The target was 5-formyltetrahydrofolate cyclo-ligase from Evtepia.

Target sequence: MGTEVSKVKQILRGQMRQALAELSDQERAWSDGELIQRFLDHPKLAQAQTVMLYYGVGHEIRTEGLIQTLLDQGKTVCLPKCLPENQMEARAITSLEDLAPDRYAIPAPKDTCPVVEREKLDLILVPGLCFDSRGSRLGQGGGYYDRYLEDYDGVTIGLCREDFFQVNLPREPLDAWVRFVLTEEGQVWPMGTSAK

Starting nanobody (VHH), numbered sequentially rather than by an antibody scheme: QVQLVESGGGLVQPGGSLRLSCAASGFTFRDNDMNWVRQPPGKGLEWVSGIRRRFGIATYADSVEGRFTIIRDNDKKMVYLQMTSLKTEDTAVYYCARYAPRDRRLVIDHEGQGTQVTVSS

Backbone model:
């Protein structure tokens, strides 16, 4: 038996996935482009040398171009590799050819890619189905990022399609937060300074 | 001019039900997220529930999850809050609010008076 909040989150994940699948290819491509540009322009990324990204699959934001762009800029780019018991580790890649499908058919770093300790990551781009106005996220439900971020003190950024951004998501005590949330319209967490 | 007009409040016993209504005008309703917020006696505003402009995705404060349902009707420019299993702590003035994405905050129309919900034996 899960918690009441856990059951609410599972229902919400189903609703989010269904709605994400209804986006047209054109809407998705436009949204991906805007979100990636907001991330590329973010001051925290400019200050970061070693970053962890994810490889977007399905209805996720497609990050292959972003990965290549940061590699071309000379940053150390890491992607997650899943481990037993819903753990993961960051591994540095030097090209997209360093990726191979994992047990979930998600491109992941090959075993030959060096492990990078989480303390050495300047910034993590954190995936989520959506985020809220407090930096909470609704993930896929496996808890990989919640566990990984528990011991991470660096910069965390979430990209959220504006149509899925929430005022408030259900939250469990161990759910990880992100320090910044970006949508196509700009940074929504933390809230920007008032123009006045 | 933006207007949000709340109605449907009243006095009800614990365990009872009410349905609040909000009539909206002066803005493109279907392009805006709609929310309910409330102000309990002697306290500040607290967010209750919201419903997205697309896909009908609704979220709720932990304190009302499973008891309240937010509904929007784009054709009538109405938003509703169906409340069940009411508790004394639900006593508050309830306001309808729109979420203004460019401002990244909830906007309560100052012309709205809210609607009083009182849950008492």
């Amino acid at each position: 038996m899960g918690t009441e909040v856990s059951k609410v989150k599972q229902i919400l994940r189903g609703q989010m996935r269904q709605a994400l699948a209804e986006l047209s290819d054109q809407e998705r491509a436009w949204s991906d482009g805007e979100l990636i540009q907001r991330f590329l322009d973010h001051p925290k990324l400019a200050q970061a040398q070693t970053v962890m990204l994810y490889y977007g699959v399905g209805h996720e934001i497609r990050t292959e171009g972003l990965i290549q762009t940061l590699l071309d800029q000379g940053k150390t780019v890491c992607l997650p590799k899943c481990l037993p018991e819903n753990q993961m580790e960051a591994r540095a890649i030097t090209s997209l050819e360093d990726l191979a499908p994992d047990r979930y058919a998600i491109p992941a770093p090959k075993d030959t890619c060096p492990v990078v300790e989480r303390e050495k990551l300047d910034l993590i781009l954190v995936p989520g189905l959506c985020f809220d106005s407090r930096g909470s996220r609704l993930g896929q439900g496996g808890g990989y990022y919640d566990r990984y971020l528990e011991d991470y003190d660096g910069v965390t950024i979430g990209l959220c399609r504006e149509d899925f951004f929430q005022v408030n998501l259900p939250r469990e005590p161990l759910d990880a937060w992100v320090r910044f949330v970006l949508t196509e319209e700009g940074q929504v967490w933390p809230m920007g300074t008032s123009a006045k | 001019q933006v207007q949000l007009v709340e109605s449907g409040g009243g006095l009800v016993q614990p365990g009872g039900s009410l349905r609040l209504s909000c009539a909206a005008s002066g803005f493109t309703f279907r392009d805006n997220d709609m929310n309910w917020v409330r102000q309990p006696p002697g306290k500040g505003l607290e967010w209750v529930s919201g419903i997205r402009r697309r896909f009908g995705i609704a979220t709720y404060a932990d304190s009302v999850e499973g008891r309240f349902t937010i509904i929007r009707d784009n054709d009538k420019k109405m938003v509703y809050l169906q409340m069940t299993s009411l508790k004394t702590e639900d006593t508050a003035v309830y306001y309808c609010a729109r979420y203004a994405p460019r401002d990244r905050r909830l906007v309560i129309d100052h012309e709205g008076q809210g609607t009083q919900v009182t849950v008492s034996s």

All structures and changes in binding were predicted computationally, and none was measured in the laboratory.

## Candidate 1: F55N

In the starting binder, which served as the first parent, F55 rested against target A19, E22 and F164. F55N was predicted to make it bind far worse, and the parent was retained. The variant could not be placed reliably on the target. A small polar amide was probably a poor substitute for a ring that spanned a target helix and a nearby loop.

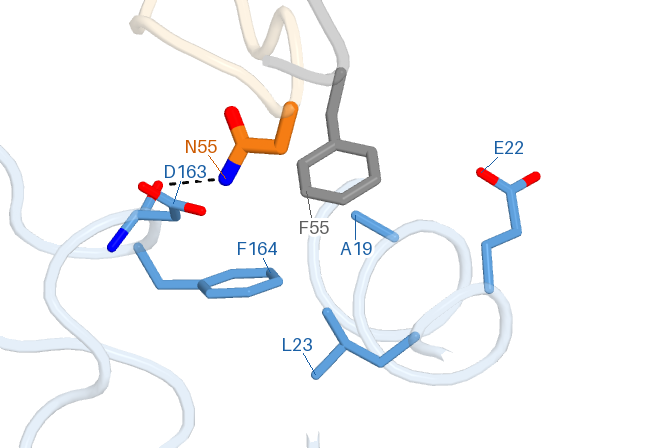
F55N near target A19, E22 and F164, with the old side chain in gray, the new one in orange and target residues in blue. The close-ups each come from a single predicted structure, whose polar contacts are dashed; the description keeps to bonds found in a majority of the models.

## Candidate 2: R52F/F55Y

Alongside F55, this candidate changed binder R52, which hydrogen-bonded to the backbone of target E162 and F165 and touched D163 and Q166. Its modelled binding underperformed the parent's. The binder docked differently, with F52 against target W30, G33 and Q37, and Y55 contacting target L40 and T69 and hydrogen-bonding to D41. Either mutation could have disfavored the original arrangement.

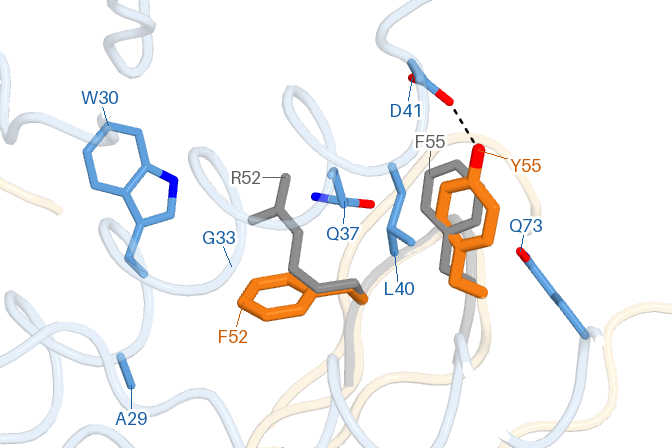
R52F/F55Y near target W30, Q37, L40 and D41, with the parent overlaid on the new pose.

## Candidate 3: T59N

Binder T59 lay against target L12 and Q166 and hydrogen-bonded to the backbone of N168. The T59N variant lost predicted affinity. N59 instead hydrogen-bonded to target Q166 and touched V167, while binder R52 parted from Q166. The branched, methyl-bearing threonine may have suited the nonpolar L12 better than an amide did.

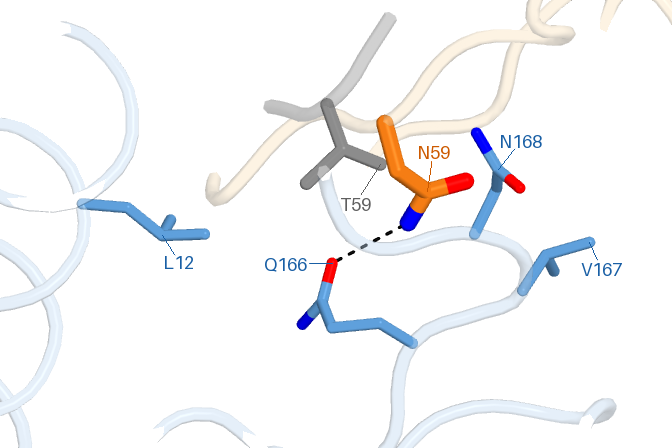
T59N among target L12, Q166, V167 and N168.

## Candidate 4: R54K/T59H

Here T59 was replaced together with binder R54, which formed salt bridges with target E27 and D163. The pair made the binder bind worse in the predictions. It adopted another orientation, in which K54 paired with target D41 and H59 met target A29 and D32. Conserving the positive charge was thus insufficient to preserve the pose, although the two effects could not be separated.

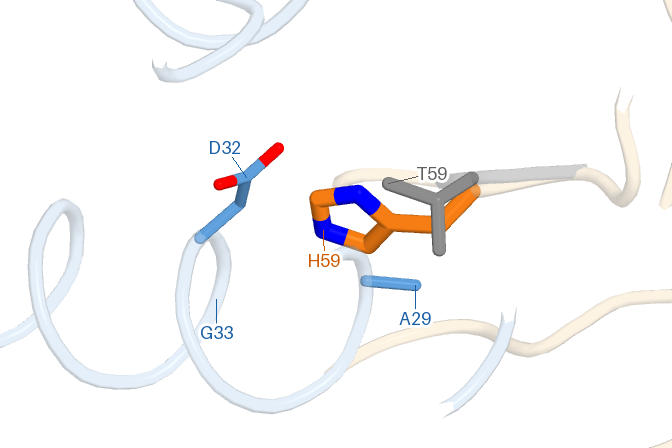
T59H near target A29, D32 and G33, with the parent overlaid on the new pose.

## Candidate 5: R54M

R54M put a long, neutral side chain in place of the arginine bridging target E27 and D163. Computed binding fell far short of the parent's. No dependable binding mode emerged, plausibly in part because methionine could pair with neither carboxylate.

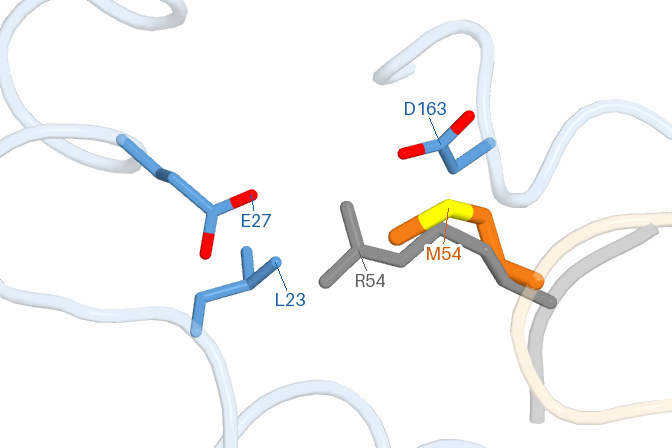
R54M overlaid on the parent's pose, near target L23, E27 and D163.

## Candidate 6: F55L/I57L

Binder F55 and I57 both contacted target F164, with F55 also reaching target A19 and E22, and I57 reaching M16. The double leucine variant was predicted to lose much of its affinity. Its position on the target was uncertain. Because both sites stayed hydrophobic, side-chain shape probably mattered at one or both.

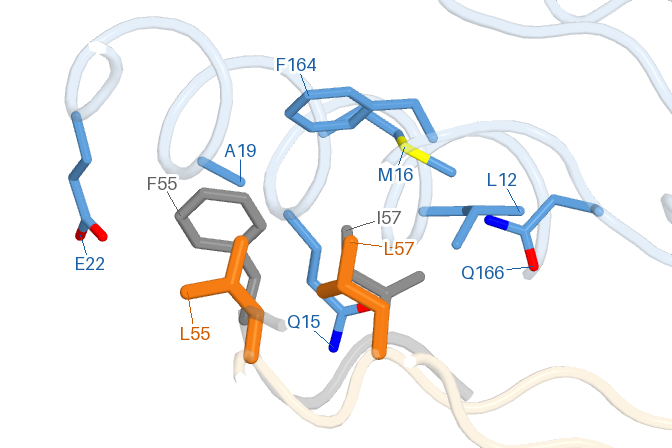
F55L/I57L overlaid on the parent's pose, near target M16, A19, E22 and F164.

## Candidate 7: R54Y/Y99M

These mutations replaced binder R54, the partner of target E27 and D163, and binder Y99, which leaned on target F165. Together they made modelled binding far worse. No credible complex was obtained. Loss of the salt bridges would be consistent with R54M, but removal of the ring at 99 may also have contributed.

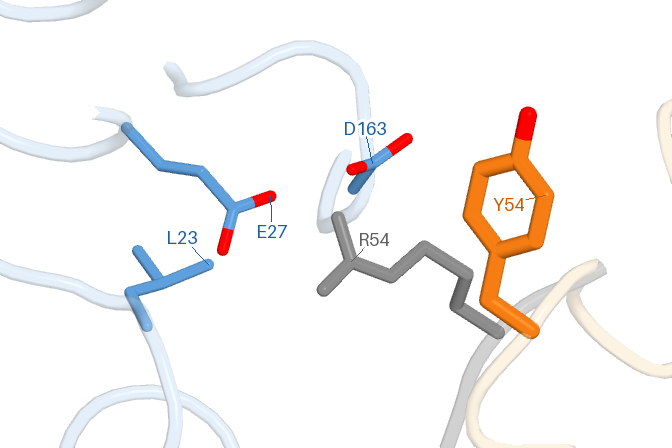
R54Y overlaid on the parent's pose, near target L23, E27 and D163.

## Candidate 8: L106Y

Binder L106 had no persistent contact with the target. In predicted binding, the L106Y variant far outperformed the parent, and it became the new parent. Y106 only grazed target M191 and K196, but the binder shifted. Its R52 gained a salt bridge with target E162, and its T59 and D62 gained hydrogen bonds to target Q166 and N168, respectively. Binder R52 and R104 gave up their respective packing against target Q166 and V188. The benefit therefore appeared to be indirect.

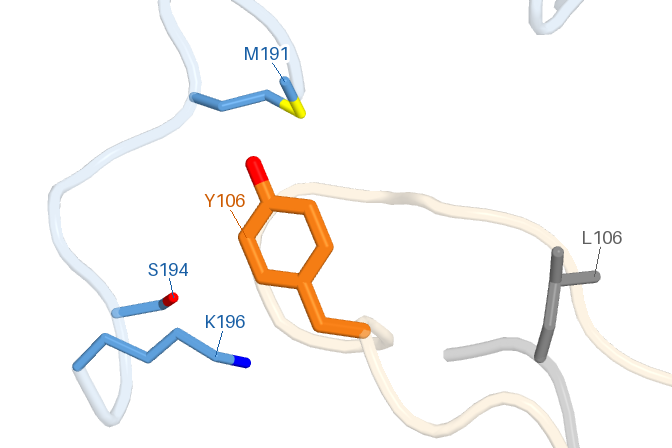
L106Y near target M191, S194 and K196, with the previous parent overlaid on the new pose.

## Candidate 9: Y106N

Y106N exchanged the ring that brushed target M191 and K196 for a small amide. The variant roughly kept its predicted affinity, and the parent stayed in place. N106 found no lasting partner, binder R102 reached target V188, and binder R52 lost its salt bridge with target E162. The ring seemed dispensable in this background, so the preceding gain may have owed more to removing leucine.

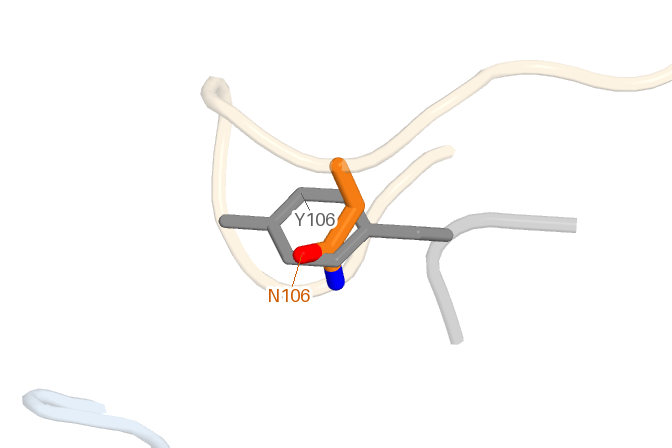
Y106N with the parent overlaid on the new pose and no target residue near enough to draw.

## Candidate 10: R52I/R53K

Binder R52 hydrogen-bonded to the backbone of target E162 and F165, paired with the E162 carboxylate and touched D163, which also formed a salt bridge with binder R53. R52I/R53K was computed to make the binder bind worse. Both new side chains only skimmed this target loop. In the shifted pose, binder I57 traded target F164 for Q15, and binder F55 left target E22. Weaker polar anchoring was a possible cause.

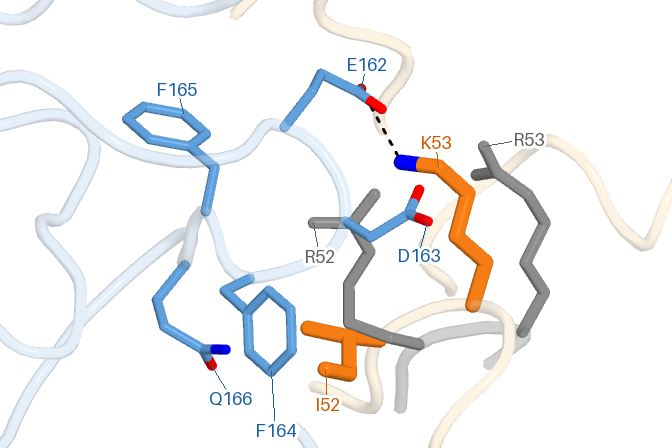
R52I/R53K beside the target loop from E162 to Q166.

## Candidate 11: I57Y

Binder I57 sat against target M16 and F164. Predicted binding of the I57Y variant underperformed the parent's by a wide margin. No well-defined pose was found. Tyrosine may have been too bulky, or its hydroxyl too polar, for this hydrophobic site.

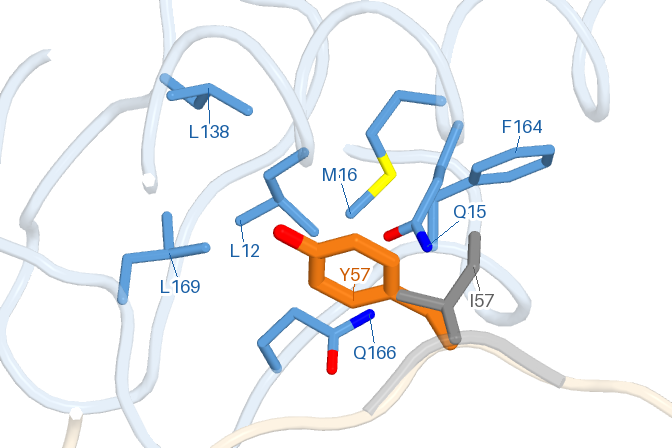
I57Y overlaid on the parent's pose, near target L12, Q15, M16 and F164.

## Candidate 12: R52I/R104G

Binder R52 engaged target E162, D163 and F165, whereas binder R104 made only glancing contact with target S194. The R52I/R104G variant gained predicted affinity and was carried forward. I52 touched the target loop lightly, but G104 formed a main-chain hydrogen bond with the backbone of target W189.

As the pose shifted, binder R53 gained a salt bridge with target E185, binder I57 moved from target F164 to Q15, and binder T59 packed against target L12 instead of Q166. Binder Y60 lost a backbone hydrogen bond to target N168. Glycine may have let the two backbones approach, although neither mutation was tested alone.

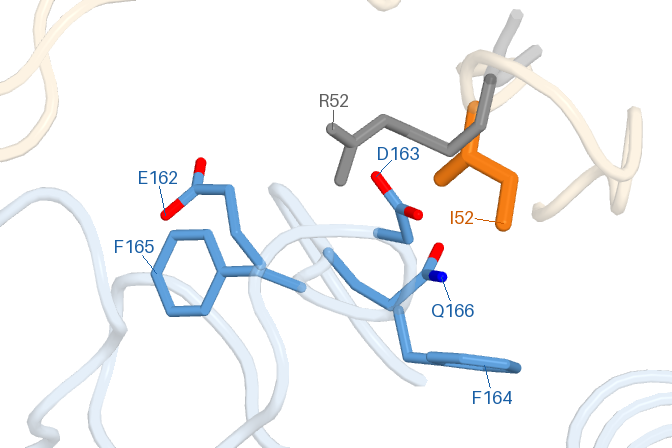
R52I beside the target loop from E162 to Q166.

## Candidate 13: I52L/G104N

In the new parent, I52 lay loosely along target D163 to Q166, and G104 bonded to the backbone of target W189. I52L/G104N made predicted binding worse. L52 settled against target Q166, but N104 held no stable contact. Among other rearrangements, binder R53 switched from target E185 to E162, and binder F55 and Y106 lost target L23 and S133, respectively. The missing backbone bond offered a likely explanation, though I52L could not be excluded.

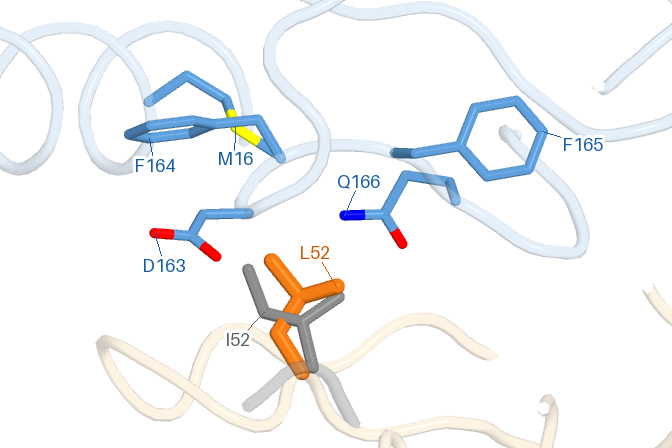
I52L near target M16 and D163 to Q166.

## Candidate 14: R53K/Y106L

Binder R53 formed salt bridges with target D163 and E185, and binder Y106 by now nestled against target S133, F165 and V167. The variant's computed binding fell far below the parent's. It could not be docked with confidence. Tyrosine may have become important once it was packed, or leucine may again have been unfavorable at 106, but the share due to R53K was unresolved.

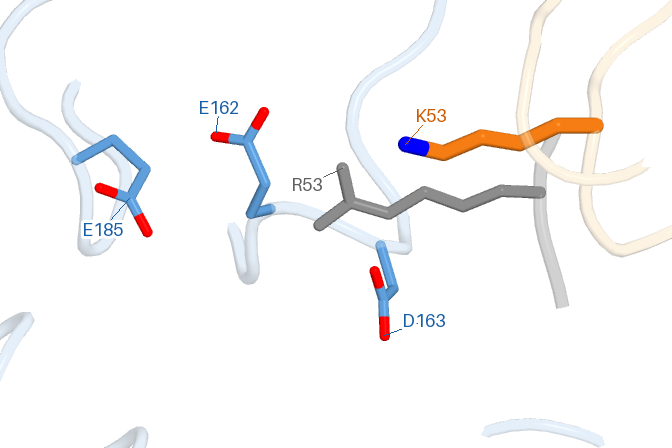
R53K near target E162, D163 and E185.

## Candidate 15: R53K/P101I

The same mutation of R53, the partner of target D163 and E185, was combined with one at binder P101, which scarcely reached target Q187. This variant gained affinity in the predictions and became the parent. K53 formed salt bridges with target E162 and D163, and I101 packed against target G186 and V188. Since R53K had also appeared in two poorer candidates, the added nonpolar contact with the strand was a plausible, but unisolated, source of the gain.

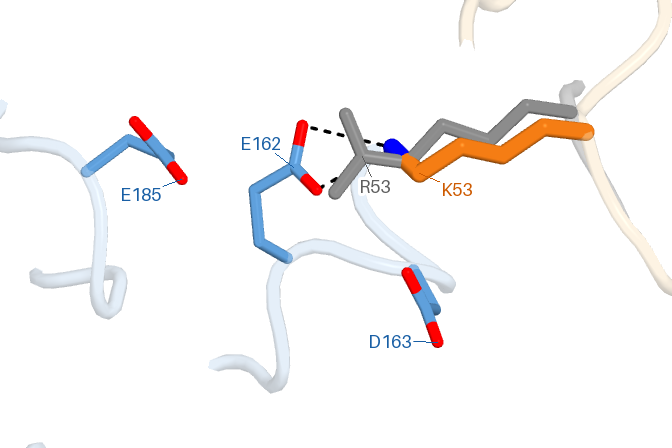
R53K beside target E162, D163 and E185.

## Candidate 16: R54K

Binder R54 still bridged target E27 and D163. R54K alone was predicted to make the binder bind far worse. K54 kept both salt bridges, so the contacts did not explain the loss. The reach and hydrogen-bonding geometry of arginine may have mattered beyond its charge.

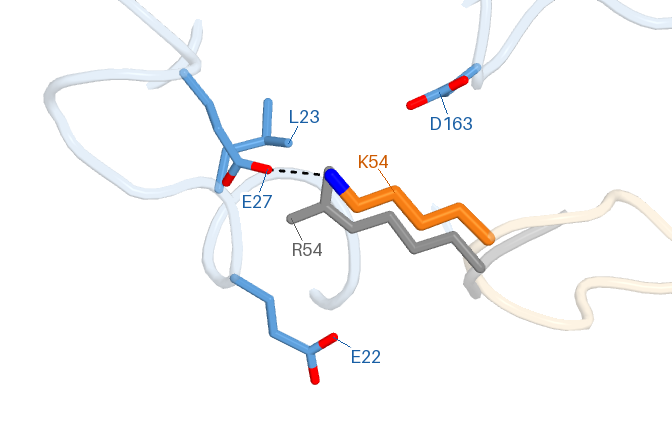
R54K near target E22, L23, E27 and D163.

## Candidate 17: G104A

G104A added a methyl group to the binder residue bonded to the backbone of target W189. The variant's modelled binding greatly underperformed the parent's. The bond disappeared, and A104 merely brushed target E185 and Q187. Binder I101 and F55 lost target G186 and L23, respectively, although binder T59 gained a hydrogen bond to the backbone of target N168. Close approach at this site probably depended on the small size or conformational freedom of glycine.

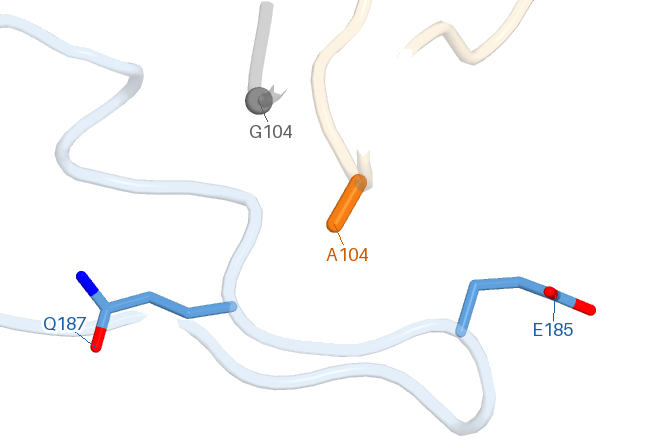
G104A near target E185 and Q187, with the parent overlaid on the new pose.

## Final design and interface preferences

The best design was candidate 15, which carried R52I/R53K/P101I/R104G/L106Y. It was predicted to bind far better than the start, through a confidently modelled interface.

Final sequence: QVQLVESGGGLVQPGGSLRLSCAASGFTFRDNDMNWVRQPPGKGLEWVSGIIKRFGIATYADSVEGRFTIIRDNDKKMVYLQMTSLKTEDTAVYYCARYAIRDGRYVIDHEGQGTQVTVSS

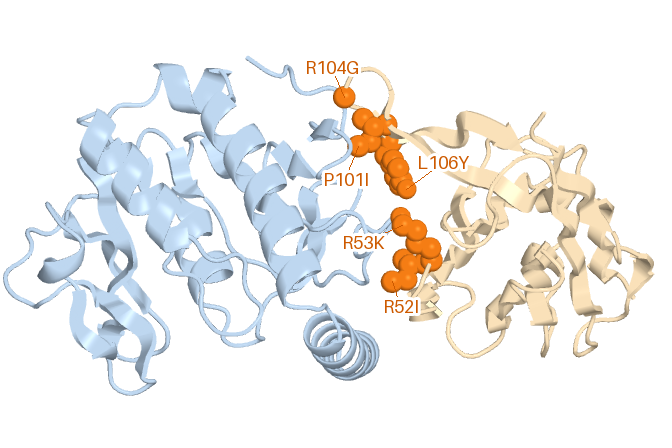
The final complex, with the target in pale blue, the binder in pale orange and side chains differing from the start as orange spheres.

The predictions favored positive charges facing target E27, E162 and D163, with arginine specifically at binder position 54 and either lysine or arginine at 53. Beside them, they favored an aromatic F55 against target A19, L23 and F164, a branched I57 against target Q15 and M16, and a compact T59 at target L12 and Q166. Toward the target's C terminus, the preferred binder placed a nonpolar I101 on target G186 and V188 and a glycine at 104 against the backbone of target W189. Binder Y106 covered target S133, F165 and V167. Binder W47 and Y99 also met V167, and binder E65 met target V8, but these three were not tested individually.

Single mutations argued against lysine or methionine at 54, asparagine at 55 or 59, tyrosine at 57, leucine at 106 and even alanine at 104. Overall, the predictions favored matching side-chain shape as well as charge, while leaving room for the two backbones to meet.